# Editing a nanobody against gluconate 2-dehydrogenase subunit 3

The starting design is a 112-residue nanobody that sits against a mostly helical surface of its target, bacterial gluconate 2-dehydrogenase subunit 3. Every structure and outcome here is computed, with no experimental confirmation.

Target sequence: MRTVDRSNVALSAEDLDVLAGVLDTLIPPSDDGRFPGAGALGCARQVAENCGRVPGLLELLRSGLRELNHSSVARRGEPFHCLPPDAREQLLAEQSFVFPLVIQAYIAYYQHPAVLEALGLEPRPPHPLGYRMSDPGKEPAPNA

Starting binder: EVQLVESGGGLVQAGGSLRLSCVASGIPIRLLSLAWYRQPPGNERDWVATIFLKRIEYADSVKGRFTVSRDNAKNTLYLQMNSLEPEDTATYYCWDRVFDIWGQGTLVTVSS

Predicted starting complex, target first:
């Protein structure tokens, strides 16, 4: 069994498989095949390592992945990462634990050497990396 | 940095249609959980619609008249507003839940 343990919390091999499914849902393969999905590219390990550096975040991720997978089996009869893309998007869209992951998924994917090589055929980087999800009280109020 | 910029507001007669745009920069729009809000003059912001991945939800007051869509190639969120009523007069904002970022708003005035 392969695990990532940066704290008192570890992801099992199954947890990492579910996470790869989540990452493939957030950043799927391109229609033309030049850009693989984030899960297929193997970003799950890097995302888990990054979450392990933030107190409590890896535990939140582990809990969320297990709740998501439990919901997948209960509602669709299969593990989350085995669902077709449309079903994965529907279930994932219901999960609030995913929002802290979007930033980590984006950073891990667009810094990956294979993605950087593919972008070299398209000469512009797609995004700035200087922004991180911040304390909601420091951002413009959502309902102001 | 991630930014959202709305456009497409204006003056329209009751019964008319208008399409608003919200252009995202700094991150692919597919990764965002986006919402439209509106603030009628002198009132608080009201939720209009939300889109994340394939999940789209609408406030009851706009259901059937407003449609949200997303163009990933243009990094743009749209709000198609049909059968407009004077009560739809408001400043319309897009909001992103991932970064808790608001656009500047675009004013829609529906005249009777």
């Amino acid at each position: 069994m392969r695990t990532v343990d940066r704290s008192n919390v570890a992801l099992s091999a199954e947890d990492l498989d579910v996470l790869a499914g989540v990452l493939d849902t957030l950043i799927p393969p391109s229609d033309d095949g030049r850009f693989p999905g984030a899960g297929a590219l193997g970003c799950a390990r890097q995302v888990a390592e990054n979450c392990g550096r933030v107190p409590g975040l890896l535990e939140l991720l582990r809990s969320g992945l297990r709740e998501l997978n439990h919901s997948s089996v209960a509602r669709r009869g299969e593990p989350f990462h085995c669902l077709p893309p449309d079903a994965r998007e529907q279930l994932l869209a219901e999960q609030s634990f995913v929002f802290p992951l979007v930033i980590q998924a984006y950073i891990a994917y667009y810094q990956h050497p294979a993605v950087l090589e593919a972008l070299g055929l398209e000469p512009r980087p797609p995004h700035p990396l200087g922004y991180r999800m911040s304390d909601p009280g420091k951002e413009p109020a959502p309902n102001a | 940095e991630v930014q959202l910029v709305e456009s497409g507001g204006g003056l329209v007669q009751a019964g008319g249609s208008l399409r608003l745009s919200c252009v995202a920069s700094g991150i692919p729009i597919r990764l965002l959980s986006l919402a439209w809000y509106r603030q009628p003059p002198g009132n608080e912001r009201d939720w209009v619609a939300t889109i994340f991945l394939k999940r789209i939800e609408y406030a009851d007051s706009v259901k059937g008249r407003f449609t949200v869509s997303r163009d990933n190639a243009k990094n743009t969120l749209y709000l198609q507003m049909n059968s407009l009523e004077p009560e739809d007069t408001a400043t319309y904002y897009c909001w992103d839940r991932v970064f808790d970022i608001w656009g500047q708003g675009t004013l829609v005035t529906v005249s009777s």

Numbering is sequential along each chain and follows no antibody scheme. The binder's CDR1 loop lies against target Leu26 and Tyr106, CDR2 meets the acidic stretch from target Asp86 to Glu94, and CDR3 covers target Phe99, Val102 and Ile103. Each mutant is made from, and compared with, the best design so far, called the baseline.

## Leu31Lys

Binder Leu31, in CDR1, nestles among target Leu26, Ile27, Val102 and Tyr106. What does lysine here do to affinity?

It lowers predicted affinity sharply. No reliable pose emerges, probably because burying a charge in this hydrophobic patch is costly.

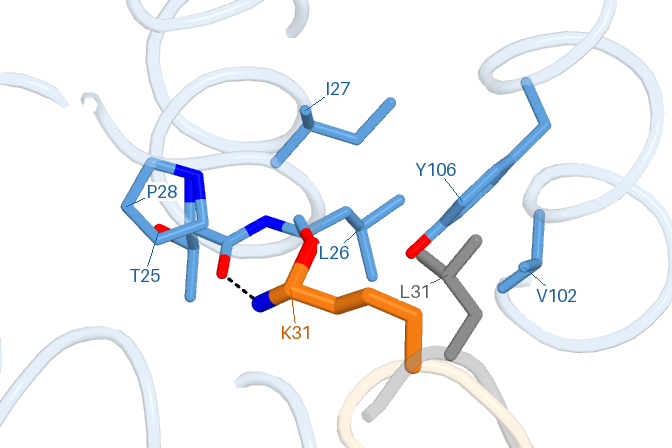
Leu31Lys near target Leu26, Ile27, Val102 and Tyr106, with the old side chain gray, the new one orange and target residues blue. Here and below, any dashes link polar atoms that lie close in one sampled model; a bond that most other predictions lack is treated as absent in the text.

## Ser33Asp

Binder Ser33, also in CDR1, rests against target Phe99. Does the aspartate mutant bind more tightly than the baseline?

No, predicted binding is far weaker, and the binder's placement is uncertain. A carboxylate likely loses water beside the aromatic ring and gains little in return.

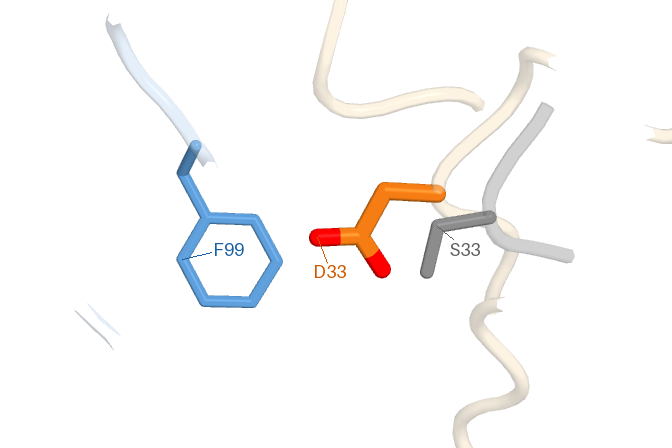
Ser33Asp beside target Phe99.

## Ile27Phe and Asp100Glu

Binder Ile27 in CDR1 touches target Tyr106, while binder Asp100 in CDR3 has no lasting contact. Is this double mutant a downgrade?

No, it is a predicted upgrade and becomes the baseline. The pose shifts, binder Phe27 reaches target Val102 as well as Tyr106, and binder Val98 gains target Ile103. Glu100 stays unengaged. The larger ring plausibly improves packing, but neither edit is tested alone.

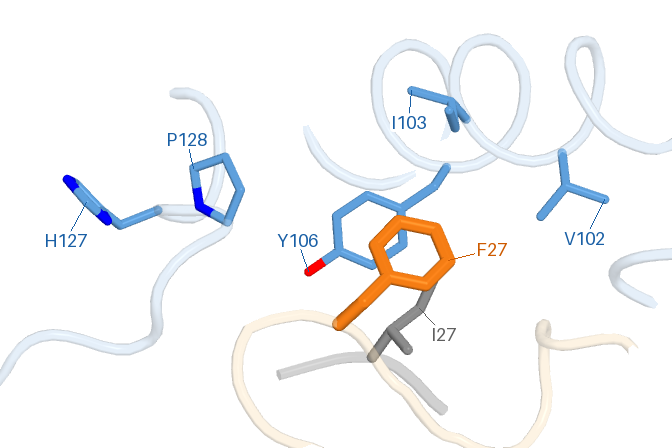
Ile27Phe near target Val102, Ile103 and Tyr106.

## Phe52Ile and Phe99Met

Binder Phe52 in CDR2 lies on target Ala93, Val98 and Phe99, and the binder's own Phe99 in CDR3 meets target Ile103. How does replacing both rings affect affinity?

Predicted affinity falls steeply, leaving no dependable pose. Both replacements are hydrophobic, so shape may matter at one or both sites.

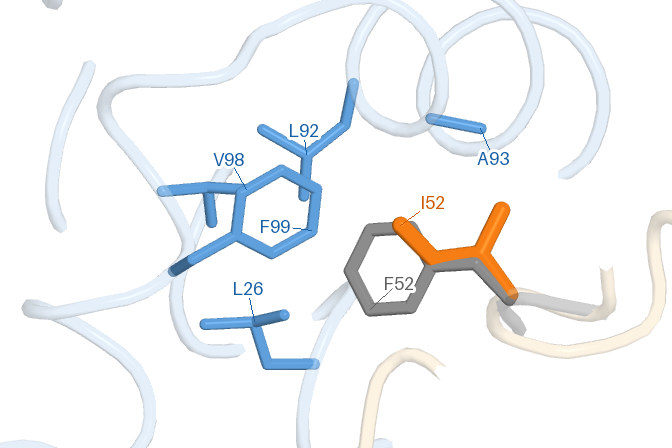
Phe52Ile laid onto the baseline pose, near target Ala93, Val98 and Phe99.

## Phe99Arg

Here binder Phe99, against target Ile103, changes alone. Does arginine give tighter binding?

No, modelled binding is much weaker. The binder shifts, Arg99 finds no stable partner, and binder Val98 also loses target Ile103. A charged group seems a poor match for that aliphatic side chain.

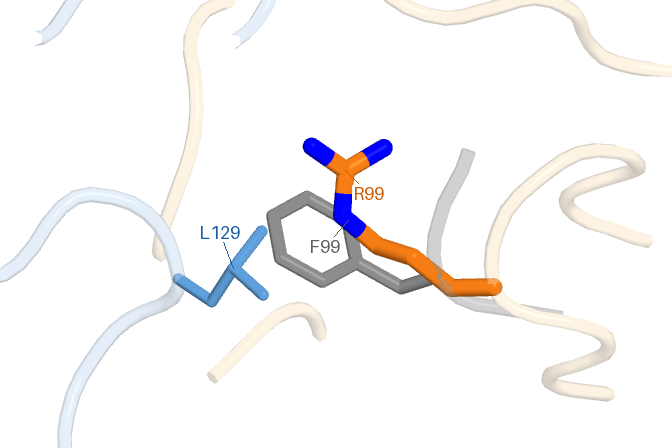
Phe99Arg near target Leu129, with the old binder laid onto the new pose.

## Arg97Trp

Binder Arg97, in CDR3, leans on target Phe99. Should the tryptophan mutant count as a downgrade?

No, it is predicted to be a lateral move, and the baseline keeps arginine. Tryptophan touches the same ring, suggesting that either side chain offers adequate packing surface.

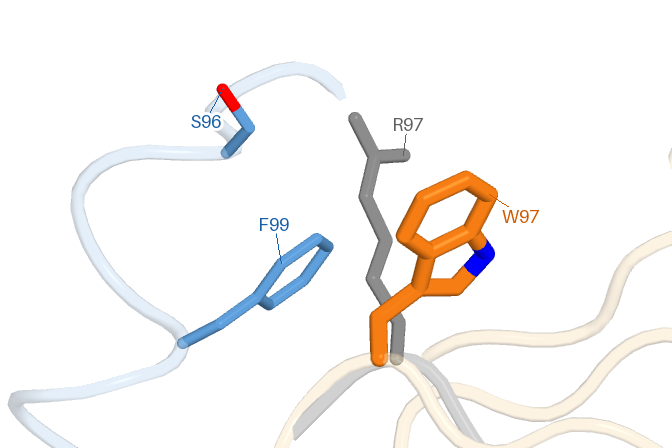
Arg97Trp beside target Ser96 and Phe99.

## Leu31Pro

In the current baseline, binder Leu31 contacts target Tyr106. What does proline do to affinity?

It greatly reduces computed affinity, and no convincing pose is found. Proline has less reach and restricts the backbone, so it may both remove packing and distort CDR1.

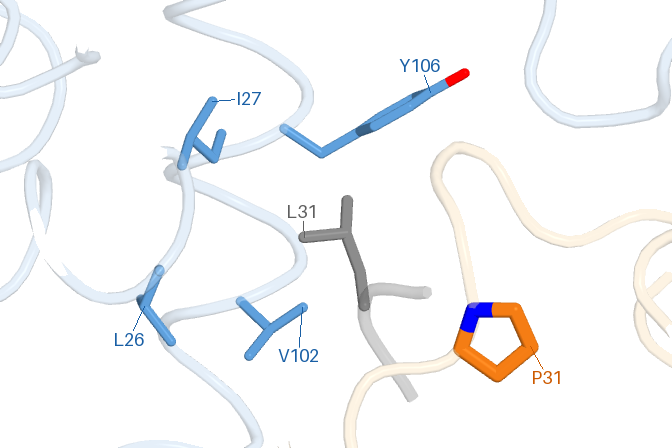
Leu31Pro laid onto the baseline pose, among target Leu26, Ile27, Val102 and Tyr106.

## Ser33Ala

This edit removes the hydroxyl of binder Ser33, next to target Phe99. Does the mutant bind more tightly?

Yes, it is predicted to, and Ala33 joins the baseline. Alanine keeps the same contact. Together with the aspartate result, this suggests that the ring prefers a small, nonpolar neighbor.

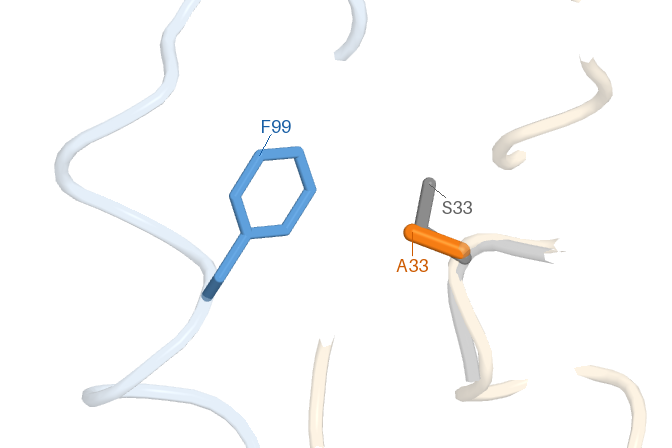
Ser33Ala beside target Phe99.

## Val98Phe

Binder Val98, in CDR3, fits against target Val102 and Ile103. Is phenylalanine a step down?

Yes, a large predicted one, with no trustworthy pose. The space that holds valine is probably too tight for a ring.

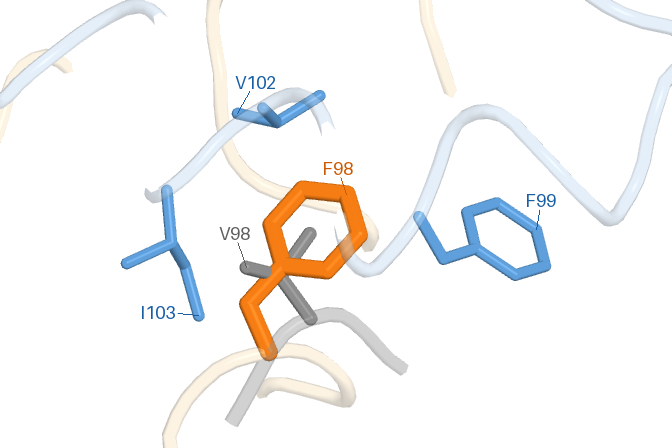
Val98Phe near target Phe99, Val102 and Ile103.

## Phe52Tyr and Arg55Ser

In CDR2, binder Phe52 covers target Ala93, Val98 and Phe99, while binder Arg55 touches Ala93 and forms a salt bridge with target Glu94. What do these edits do to affinity?

They lower predicted affinity greatly. In a shifted pose, Tyr52 keeps the same partners, but Ser55 only grazes Ala93 and the bridge is gone. The lost charge pair, a hydroxyl in nonpolar surroundings, or both could be responsible.

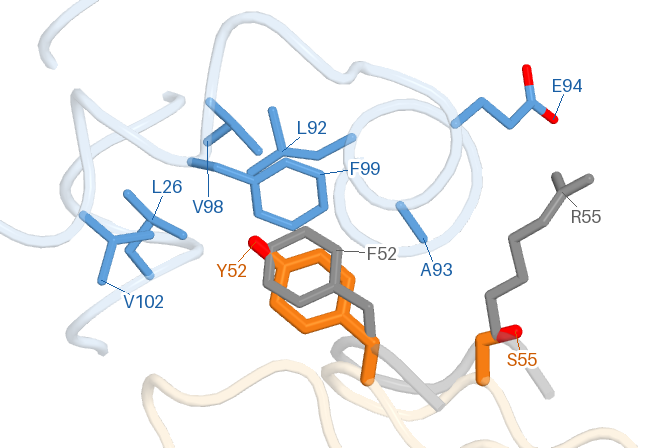
Phe52Tyr and Arg55Ser near target Ala93, Glu94, Val98 and Phe99.

## Arg55Asn and Arg97Tyr

Binder Arg55 engages target Ala93 and Glu94, and binder Arg97 meets target Phe99. Does replacing both tighten binding?

No, binding is expected to be weaker. Asn55 retains Ala93 and Tyr97 retains Phe99, but the salt bridge to Glu94 disappears. That loss may contribute, although the tyrosine could too.

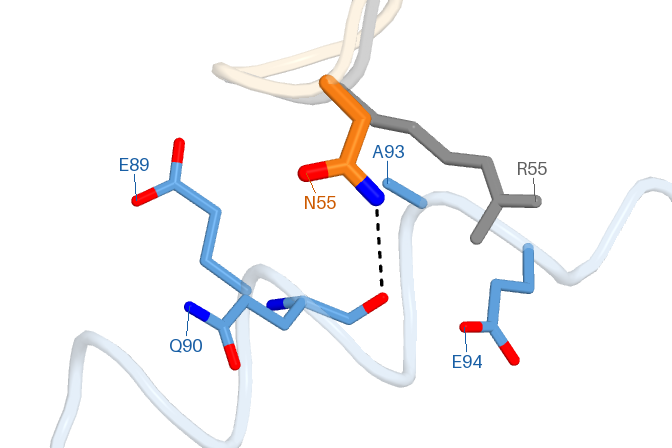
Arg55Asn near target Ala93 and Glu94, with the old binder laid onto the new pose.

## Lys54Tyr and Arg97Met

Binder Lys54, in CDR2, forms a salt bridge with target Asp86 and lies along Glu89, while binder Arg97 rests on target Phe99. Is this mutant a downgrade?

Yes, a severe one in the prediction. With two edits and no reliable pose, the cause cannot be assigned.

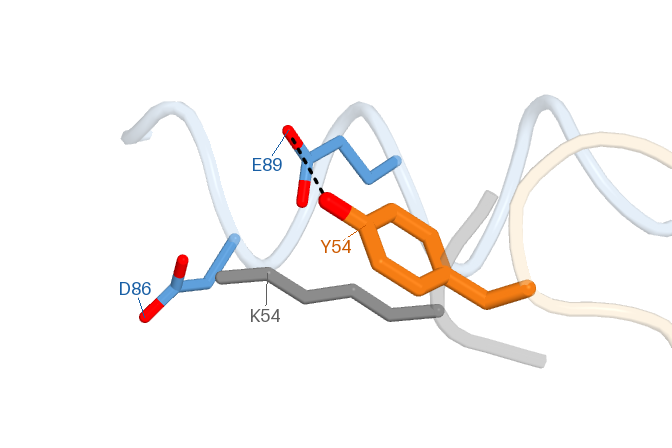
Lys54Tyr near target Asp86 and Glu89.

## Lys54Asn

This edit trades the charge of binder Lys54, beside target Asp86 and Glu89, for a short neutral amide. What happens to affinity?

Predicted affinity rises, and Asn54 is carried forward. It hydrogen-bonds to the backbone of target Asp86 and Gln90 and to the Gln90 side chain. It also packs against target Glu89 and Gln90 and bonds to both through its own backbone. This network apparently outweighs the lost salt bridge.

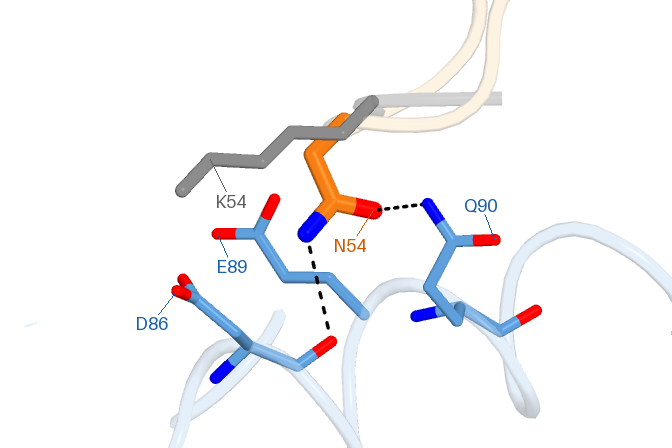
Lys54Asn near target Asp86, Glu89 and Gln90.

## Pro28Lys

Binder Pro28, in CDR1, sits against target Tyr106. Does the lysine mutant hold the target more tightly?

No, computed binding is far weaker. Lys28 makes no consistent contact and the pose moves. Binder Phe27 loses target Val102 and Tyr106, and binder Leu31 loses target Leu26. Binder Ile29 and Phe99 now reach Tyr106, and binder Leu32 reaches Leu26, without making up the difference. Proline likely holds the loop in a shape that suits its neighbors.

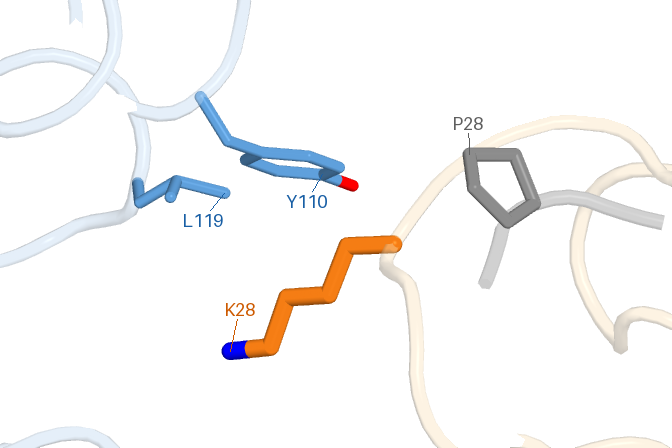
Pro28Lys near target Tyr110 and Leu119, with the old binder laid onto the new pose.

## Arg97Tyr

Binder Arg97, on target Phe99, now becomes tyrosine with no accompanying edit. Is that a step down from the baseline?

Yes, a large predicted drop. Tyr97 still touches Phe99, but binder Asn54 loses its backbone-mediated hydrogen bonds with target Asp86 and Gln90. The cost may therefore arise in CDR2, though the contacts do not explain why tryptophan is tolerated in an earlier baseline.

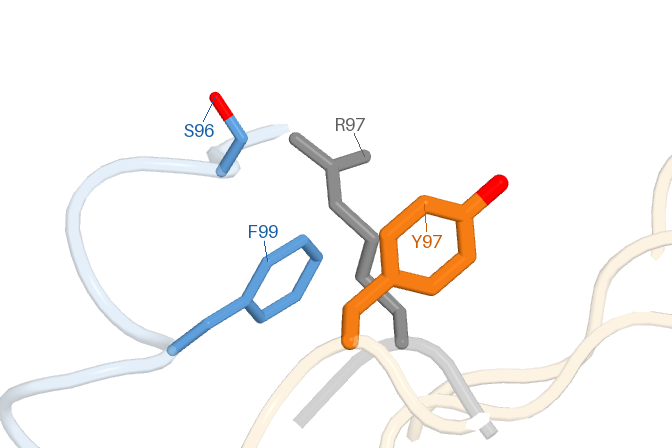
Arg97Tyr beside target Ser96 and Phe99.

## Asn54Arg

Binder Asn54 hydrogen-bonds with target Asp86, Glu89 and Gln90. What does arginine do to affinity?

It lowers predicted affinity, so asparagine stays. Arg54 forms salt bridges with Asp86 and Glu89 and keeps its packing and backbone bond to Glu89, but loses Gln90. Close-fitting hydrogen bonds seem more valuable here than complementary charge.

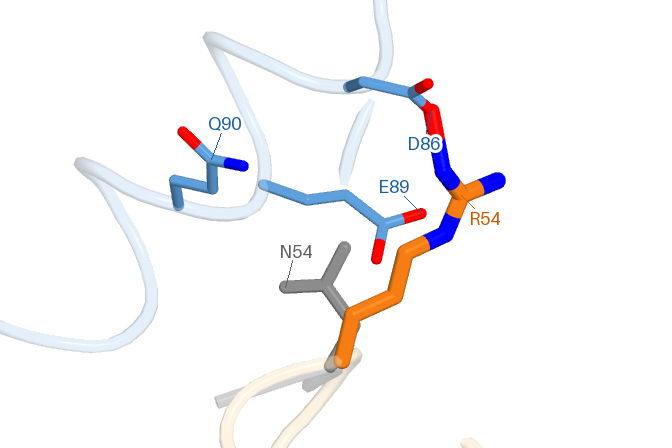
Asn54Arg near target Asp86, Glu89 and Gln90.

## The final design and what the target wants

The best design carries Ile27Phe, Ser33Ala, Lys54Asn and Asp100Glu. Its interface is confidently modelled, and its predicted binding is far better than that of the start.

Final binder: EVQLVESGGGLVQAGGSLRLSCVASGFPIRLLALAWYRQPPGNERDWVATIFLNRIEYADSVKGRFTVSRDNAKNTLYLQMNSLEPEDTATYYCWDRVFEIWGQGTLVTVSS

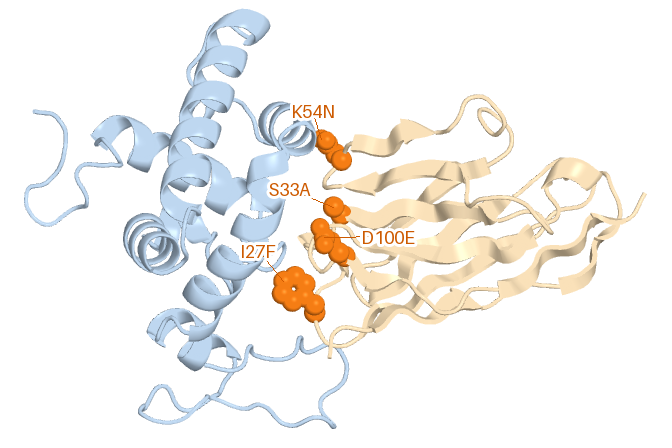
The final complex, with the target pale blue, the binder pale orange and the changed side chains as orange spheres.

The predictions favor a fitted nonpolar surface over the target's hydrophobic patch. Binder Phe27, Pro28 and Leu31 gather around target Tyr106. A small Ala33 and an aromatic Phe52 on the binder meet target Phe99, as does Arg97, where tryptophan is tolerated but tyrosine fares poorly. The binder's compact Val98 and its Phe99 cover target Ile103.

Along the acidic helix, they favor binder Leu53 against target Leu92 and Ala93, a short hydrogen-bonding amide at binder position 54, and probably Arg55 paired with target Glu94, although that arginine is never edited alone.

They disfavor charge at binder positions 28, 31, 33 and 99, proline at 31 and a bulky ring at 98. Even beside acidic target residues, a well-placed neutral side chain can be predicted to outperform a positive one.